# Designing a minibinder against spermidine N(1)-acetyltransferase

The target is a spermidine N(1)-acetyltransferase from Bacteroidota, possibly one domain of the full protein. The site spans a helix, the loop leading into it, and a neighboring patch of strands and helices. The binder has 68 residues, in three helices and a tail.

Target sequence: MKLLDNEILKLRALEPEDIDMFSLWENDSAYWKQGQTIAPYSRYALKQYIAAAQSDIYETKELKLVIVRICDNQAIGIVDIFNIDHYHSRLEFGILIDPKYKRKGYAIQTIEIVSRYVLDFLHIHQMYCRVSENNEASCLMLEKSGFVRTCVLKDWLRTESGFENVVMYQLIAHNYVD

Starting binder: SEERREALELVRSSARILQQGEVAGSDRAEFARLVRKLAEGNDEAVREELAKFFVRLFSKYRPRGINV

This is the structural model for those sequences.
Amino acid sequence: MKLLDNEILKLRALEPEDIDMFSLWENDSAYWKQGQTIAPYSRYALKQYIAAAQSDIYETKELKLVIVRICDNQAIGIVDIFNIDHYHSRLEFGILIDPKYKRKGYAIQTIEIVSRYVLDFLHIHQMYCRVSENNEASCLMLEKSGFVRTCVLKDWLRTESGFENVVMYQLIAHNYVD
Amino acid sequence: SEERREALELVRSSARILQQGEVAGSDRAEFARLVRKLAEGNDEAVREELAKFFVRLFSKYRPRGINV
């Protein structure tokens, strides 16, 4: 059984050869508006990340997976799994699809693969993410994928024109019916 | 040494993450411990600990959100 693929996409670990792609995605300032990143990371720090990310997921509490299109083996984006809390049985996730591959249904398929992995294989009770309320495409995509909007963080992100809200989406596993 | 240079870069990157106002005190304490250990000269062991520490911080405090 393949746990991290479907017929179109597969998810794989970062490899040392991914450094150029990883650096591009991690240092693109378009993705920094979440307020945590304000300067680029050195190529050296990102190489160290890739090398160390082969460590025990229970020790680092995180996992990054490269999204690969199976037909041509093209890396198209990355999944972040982080804030893993085994005691409360929850984790946070994020997805970046490279702009060249957006609006082709890859994000929904990625979520389906990740949710199956997290909920059905890892047996984690829920997964959640945070999205700018103004990102209507992402909000719609999450809702189509079965996520429920449960929280609004008001004025959570500073923008050029003021502030914007962040919404939290949750996908909670169904209780087992016996 | 190369290990020391690598460790110092990881210190710089981790410190940048930890300058945020909503960082767990335990993460600040662990950072301080690792910096002290590096000053004491165990470069390779400290580099390995710093790398794992950085990996955890990098993911914990960088919410990517959904970019589709």

All structures and outcomes here are model predictions, not experimental results. Each candidate is compared with the parent sequence, the best design up to that point.

## The first and third helices

What do Arg16Trp and Phe58Asn do together? Predicted binding is unchanged. In the binder's first helix, Trp16 lies against target Pro40 and Tyr41 but lacks arginine's hydrogen bonds to the target backbone. In the third, Asn58 only grazes target Tyr41 and Tyr49, where phenylalanine packs broadly. The effects may offset each other, but neither is isolated, and neither substitution is kept.

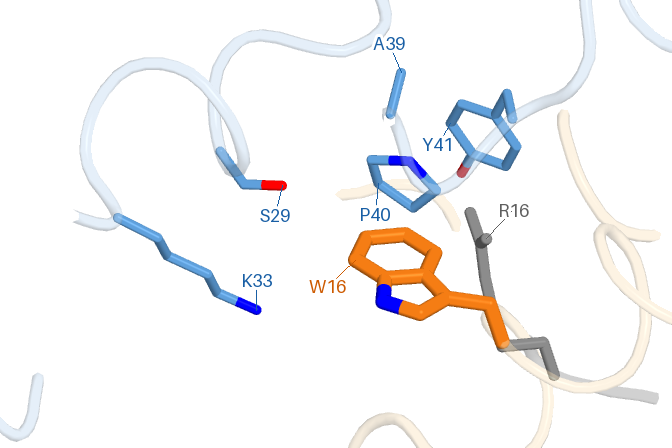
Arg16Trp near target Ala39, Pro40 and Tyr41, with the old side chain gray, the new one orange and target residues blue. Throughout, dashed lines are the polar contacts of just the one model drawn; the text counts only contacts that most of the models share.

How does Ala51Leu with Phe58His fare? It ranks worse. The parent's Ala51 just brushes target Ala52, while its Phe58 sits among target Glu26, Tyr41, Leu46, Tyr49 and Lys64. The candidate cannot be placed reliably, and either substitution could be responsible.

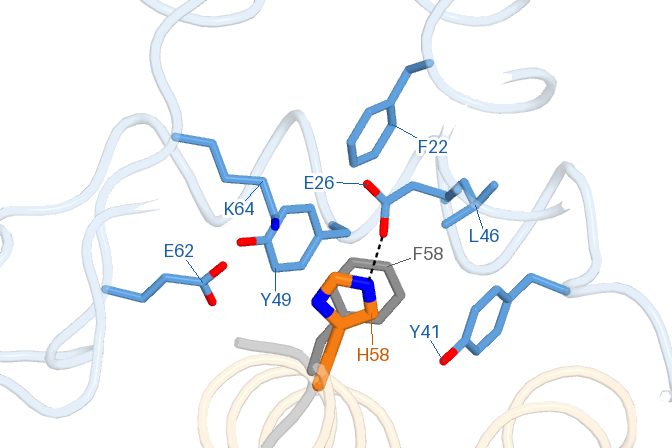
Phe58His among target Glu26, Tyr41, Leu46 and Tyr49.

What happens with Phe54Leu? Predicted binding is reduced. Phe54, in the third helix, rests on target Ala45 and Tyr49. The candidate's position is uncertain, but leucine probably covers this surface less well than a flat ring.

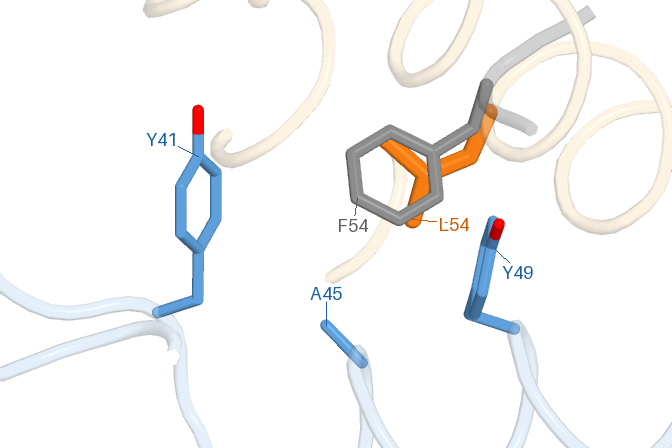
Phe54Leu beside target Tyr41, Ala45 and Tyr49.

What about Val55Pro? The candidate ranks far worse and has no dependable modelled position. Valine contacts target Tyr49, Ala52, Thr60 and Glu62. Proline lacks the backbone hydrogen needed within a helix, so it likely distorts the segment carrying binder Phe54 and Phe58.

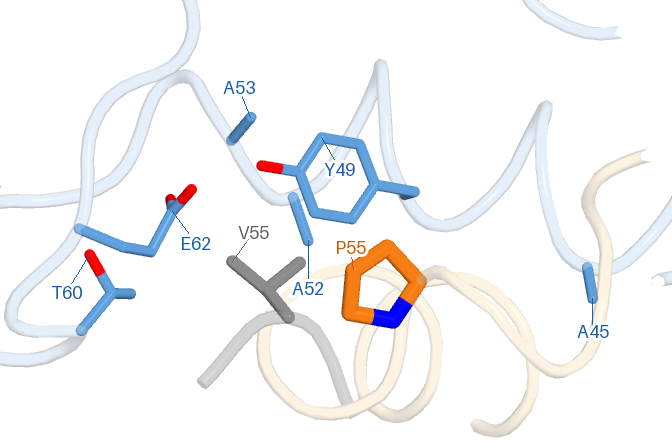
Val55Pro laid onto the parent's pose, near target Tyr49, Ala52, Thr60 and Glu62.

How does Phe58Val compare? It underperforms in silico, with no trustworthy placement on the target. Valine is hydrophobic, but probably too short to span target Tyr41, Leu46 and Tyr49 as phenylalanine does.

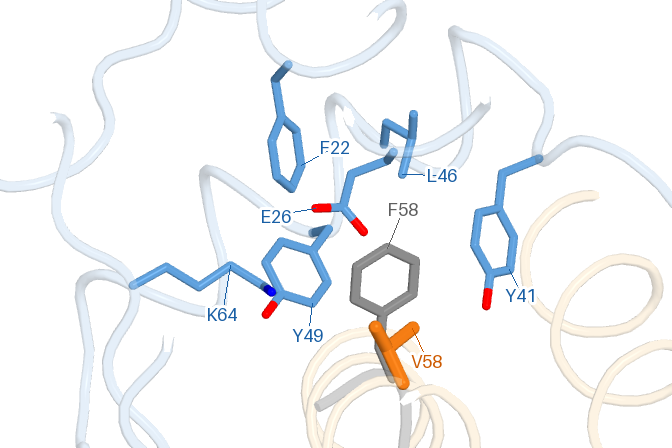
Phe58Val among target Tyr41, Leu46 and Tyr49.

And Phe58Gln? Predicted binding is reduced, and the binder's location is again unclear. A flexible amide plausibly replaces the ring's packing poorly, although the earlier asparagine pairing shows that losing the ring is not always penalized.

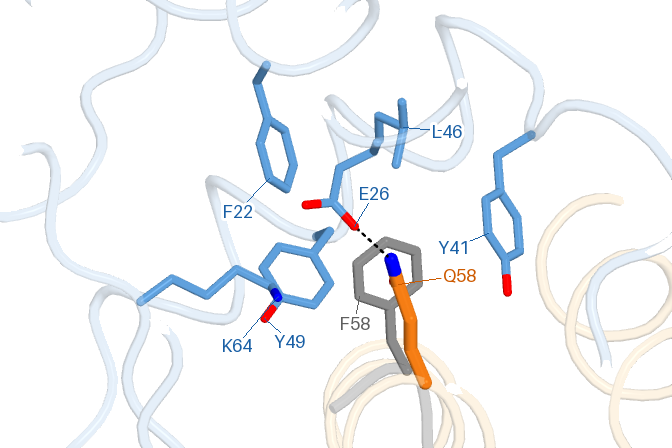
Phe58Gln near target Glu26, Tyr41, Leu46 and Tyr49.

What follows from Phe54Ala? The candidate ranks worse. No convincing complex emerges, but a methyl group presumably leaves target Ala45 and Tyr49 poorly covered. As with leucine, the result suggests that this position needs bulk.

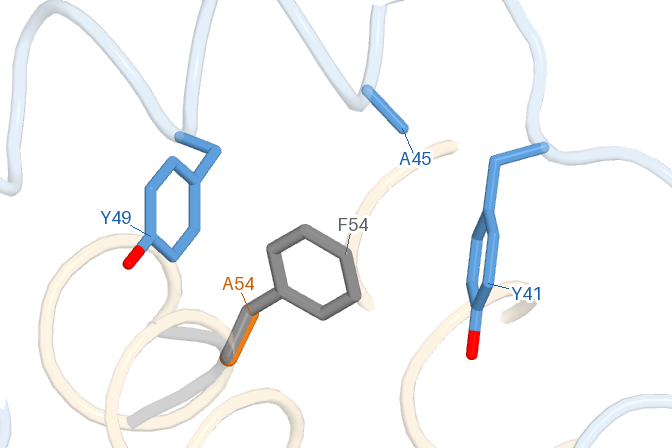
Phe54Ala laid onto the parent's pose, beside target Tyr41, Ala45 and Tyr49.

What does Arg16Gln do? Predicted binding is improved, and this candidate becomes the parent sequence. Glutamine retains the hydrogen bond to the backbone of target Ala39 and the packing against Ala39 and Tyr41, but drops the bond to Pro40. Nearby, binder Glu9 shifts onto target Ser42, and binder Leu10 onto target Tyr44 and Ala45. Those shifts also accompany the tryptophan pairing, so contacts alone do not explain the gain.

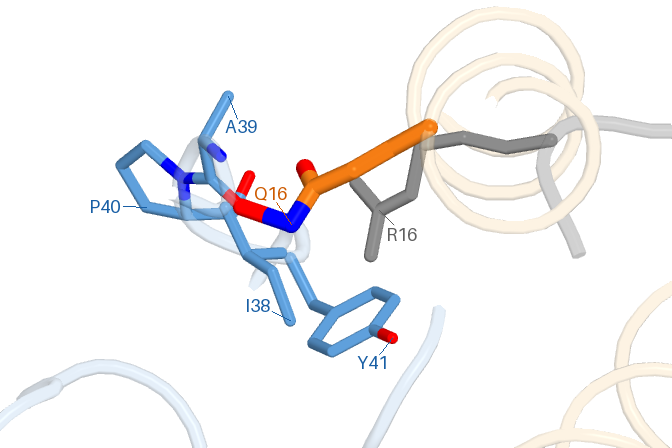
Arg16Gln along target Ile38, Ala39, Pro40 and Tyr41.

## The tail and the helices

How do Phe58Ile and Val68Asp fare together? They underperform by a wide margin in silico. Ile58 still meets target Tyr41 and Tyr49 but loses Phe22, Glu26 and Leu46. At the binder's tip, valine nestles among target Ile95, Ile97, Ala107, Ser138 and Met141, whereas aspartate rests only on Ala137. A charge probably suits that greasy pocket badly, though the two losses cannot be weighed separately.

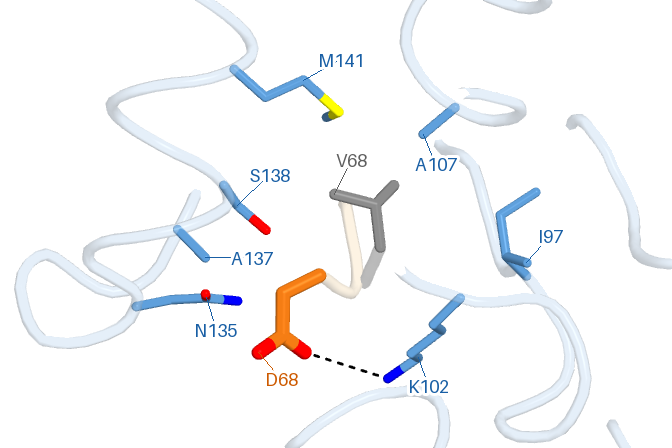
Val68Asp near target Ile97, Ala107, Ala137, Ser138 and Met141.

What comes of Glu6Asn with Ala39Arg? The pair ranks better, and both enter the parent sequence. Asn6, in the first helix, leans on target Tyr44 as glutamate does. Binder position 39, in the second helix, has no lasting target contact in either form. Elsewhere, binder Arg47 gains a hydrogen bond to target Tyr44, and the backbone of binder Ile66 gains one to target Asn135. The benefit may be indirect, and neither substitution can claim it alone.

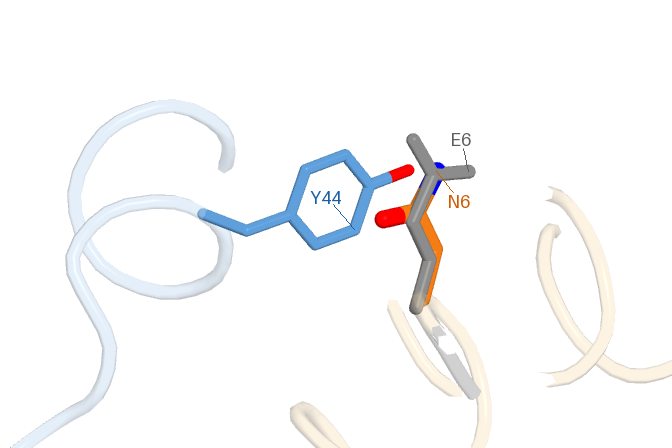
Glu6Asn beside target Tyr44.

Does Leu10Met make a difference? Predicted binding stays about level, and leucine remains. Methionine keeps the first helix's contacts with target Tyr44 and Ala45 and extends to Gln48. Binder Glu9 gains a hydrogen bond to target Ser42, but binder Arg12 and Ser13 lose theirs to the target backbone, perhaps cancelling any advantage.

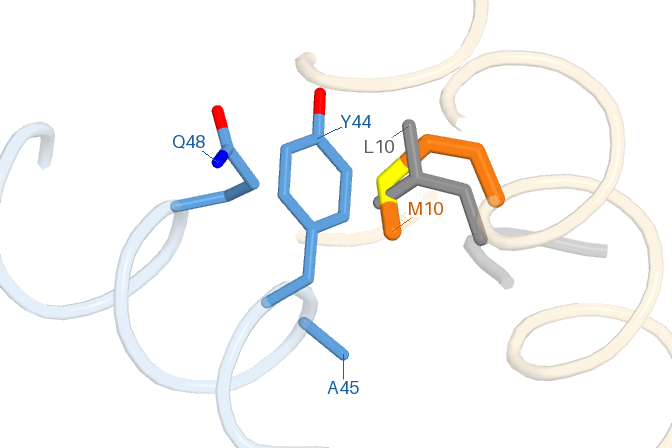
Leu10Met near target Tyr44, Ala45 and Gln48.

What is the effect of Gly65Tyr? It ranks about the same and is not adopted. The tail keeps its backbone hydrogen bonding with target Ile95, and the ring reaches target Gln34, Arg130, Leu157 and Val166. Neighboring binder Ile66, however, loses touch with target Asn135 and Ser138. There appears to be room for a large side chain, without a net reward.

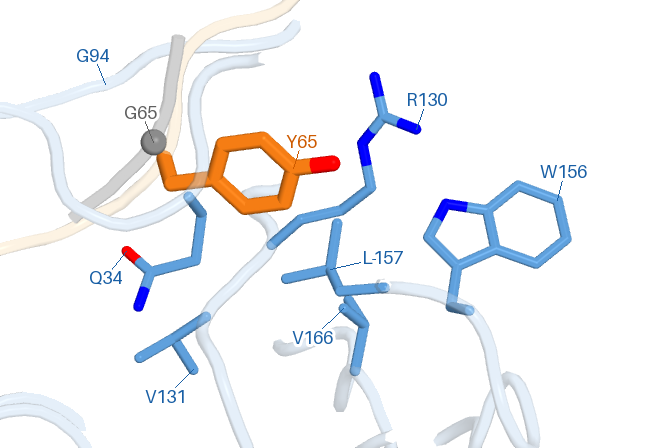
Gly65Tyr near target Gln34, Arg130, Leu157 and Val166.

How does Ser13Asp perform? It outperforms the parent sequence in silico and replaces it. Serine, in the first helix, touches target Tyr41 and hydrogen-bonds to the backbone of Ser42. Aspartate does both, adds a bond to Ser42's side chain, and packs against Ser42 and Ala45. Its carboxylate likely suits the hydrogen-bond donors at the start of this target helix, outweighing a lost bond between binder Arg12 and target Pro40.

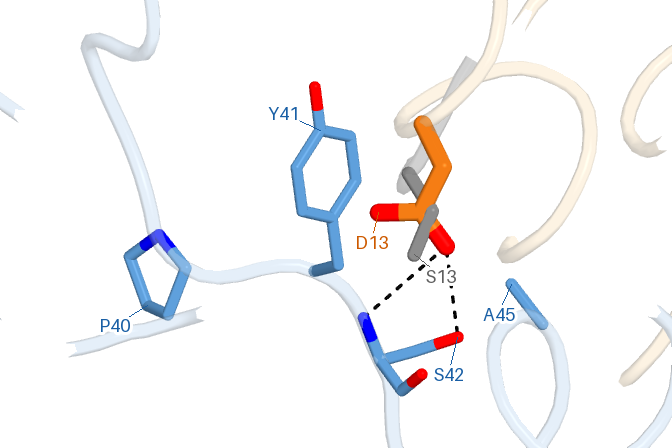
Ser13Asp beside target Tyr41, Ser42 and Ala45.

## The third helix and its surroundings

What happens when Phe58Gln is joined by Ser59Asn? Predicted binding is sharply reduced. Gln58 hydrogen-bonds to target Glu26 and Tyr41 but leaves Phe22 and Leu46. Asn59 keeps serine's contact with target Glu62 and adds a hydrogen bond to Tyr49. These polar links apparently cannot replace hydrophobic packing, consistent with Phe58Gln alone, though Ser59Asn's share is unknown.

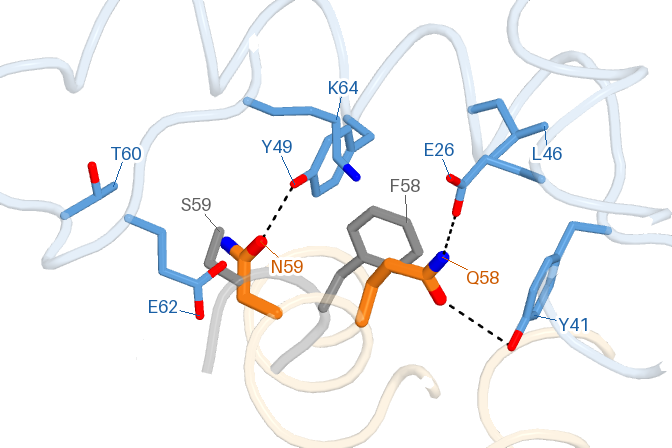
Phe58Gln and Ser59Asn near target Glu26, Tyr41, Tyr49 and Glu62.

How about Phe58Leu? It ranks worse. Leucine holds on to target Tyr41 and Tyr49 but falls short of Phe22, Glu26 and Leu46. This suggests that the ring's reach and shape matter beyond its hydrophobicity.

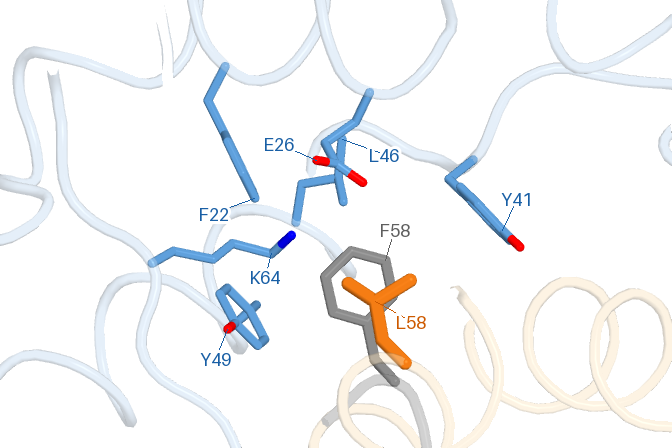
Phe58Leu among target Phe22, Glu26, Tyr41, Leu46 and Tyr49.

What does Ala51Ile change? The ranking hardly moves, so alanine stays. Both side chains rest on target Gln48, and with isoleucine present, binder Val55 loses its own contact there. The extra bulk seems merely to redistribute packing.

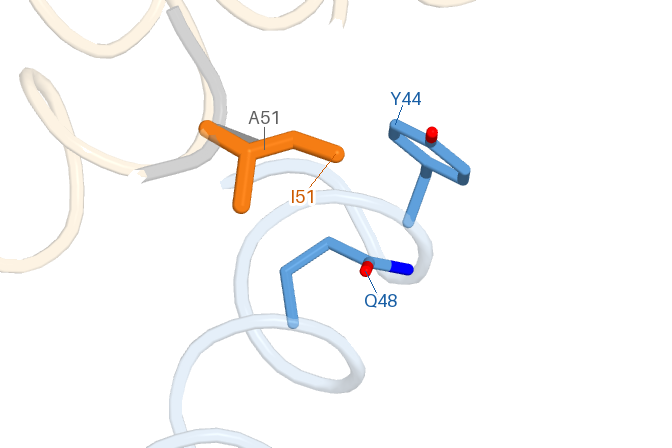
Ala51Ile near target Tyr44 and Gln48.

## The tail pocket and the first helix

How do Glu9Leu and Ile66Phe compare with the parent? Predicted binding is unchanged, and neither is carried forward. Leu9 touches target Ser42, like glutamate. Phe66 keeps isoleucine's contacts, including target Phe93, Ile95, Cys129 and Val131, and also reaches Met141 and Leu142. The pocket seems to accept a ring, but its separate effect is untested.

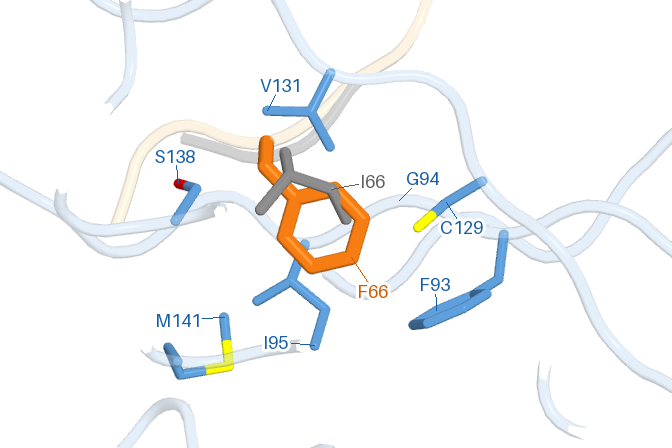
Ile66Phe among target Phe93, Ile95, Val131 and Met141.

What does Gln19Arg bring? It ranks about even, and glutamine is retained. Near the end of the first helix, glutamine only skims target Ile38, while arginine lies against it. This peripheral contact probably adds too little to matter.

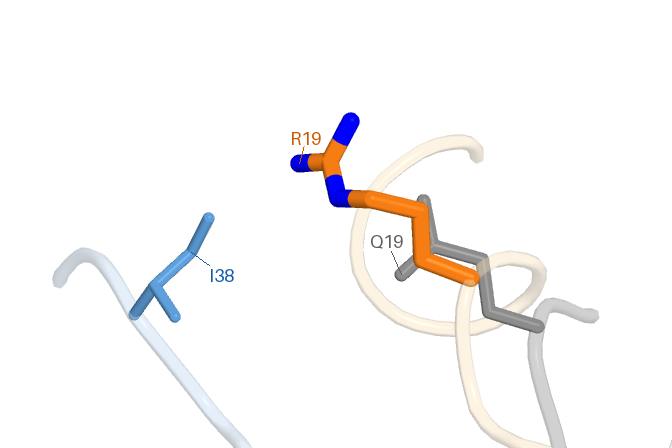
Gln19Arg beside target Ile38.

## The resulting interface

The best design carries Glu6Asn, Ser13Asp, Arg16Gln and Ala39Arg. It ranks far better than the start, and its interface is predicted with confidence.

Final binder: SEERRNALELVRDSAQILQQGEVAGSDRAEFARLVRKLREGNDEAVREELAKFFVRLFSKYRPRGINV

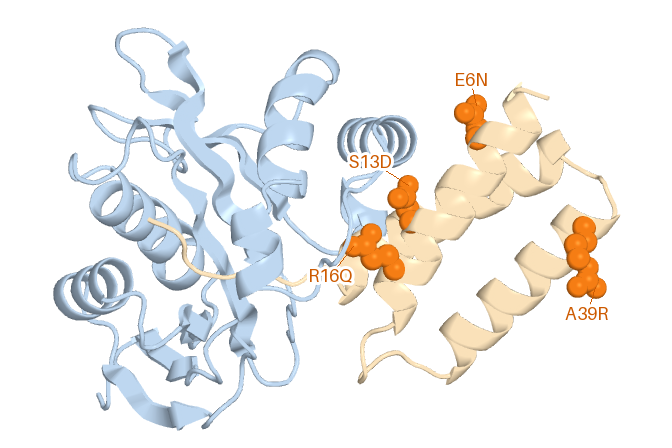
The final complex, with the target pale blue, the binder pale orange and the side chains that differ from the start as orange spheres.

What does this target want from a binder? On the third helix, the predictions favor phenylalanine at both 54 and 58, covering the surface around target Tyr41, Ala45, Leu46 and Tyr49, with Val55 alongside. On the first helix, they favor Asp13 to hydrogen-bond with target Ser42, and Gln16 to meet the backbone around target Ala39. Asn6 and Arg39 are supported only as a pair.

In the modelled tail, the backbone at binder positions 65 and 67 pairs with target Ile95 and Ile97, while hydrophobic side chains at 66 and 68 fill the adjoining pockets. Larger residues at binder positions 10, 19, 51 and 65 can be tolerated but bring no predicted gain. The predictions argue against proline at 55, smaller side chains at 54, smaller or polar ones at 58 in nearly every setting, and, less certainly, a negative charge at 68.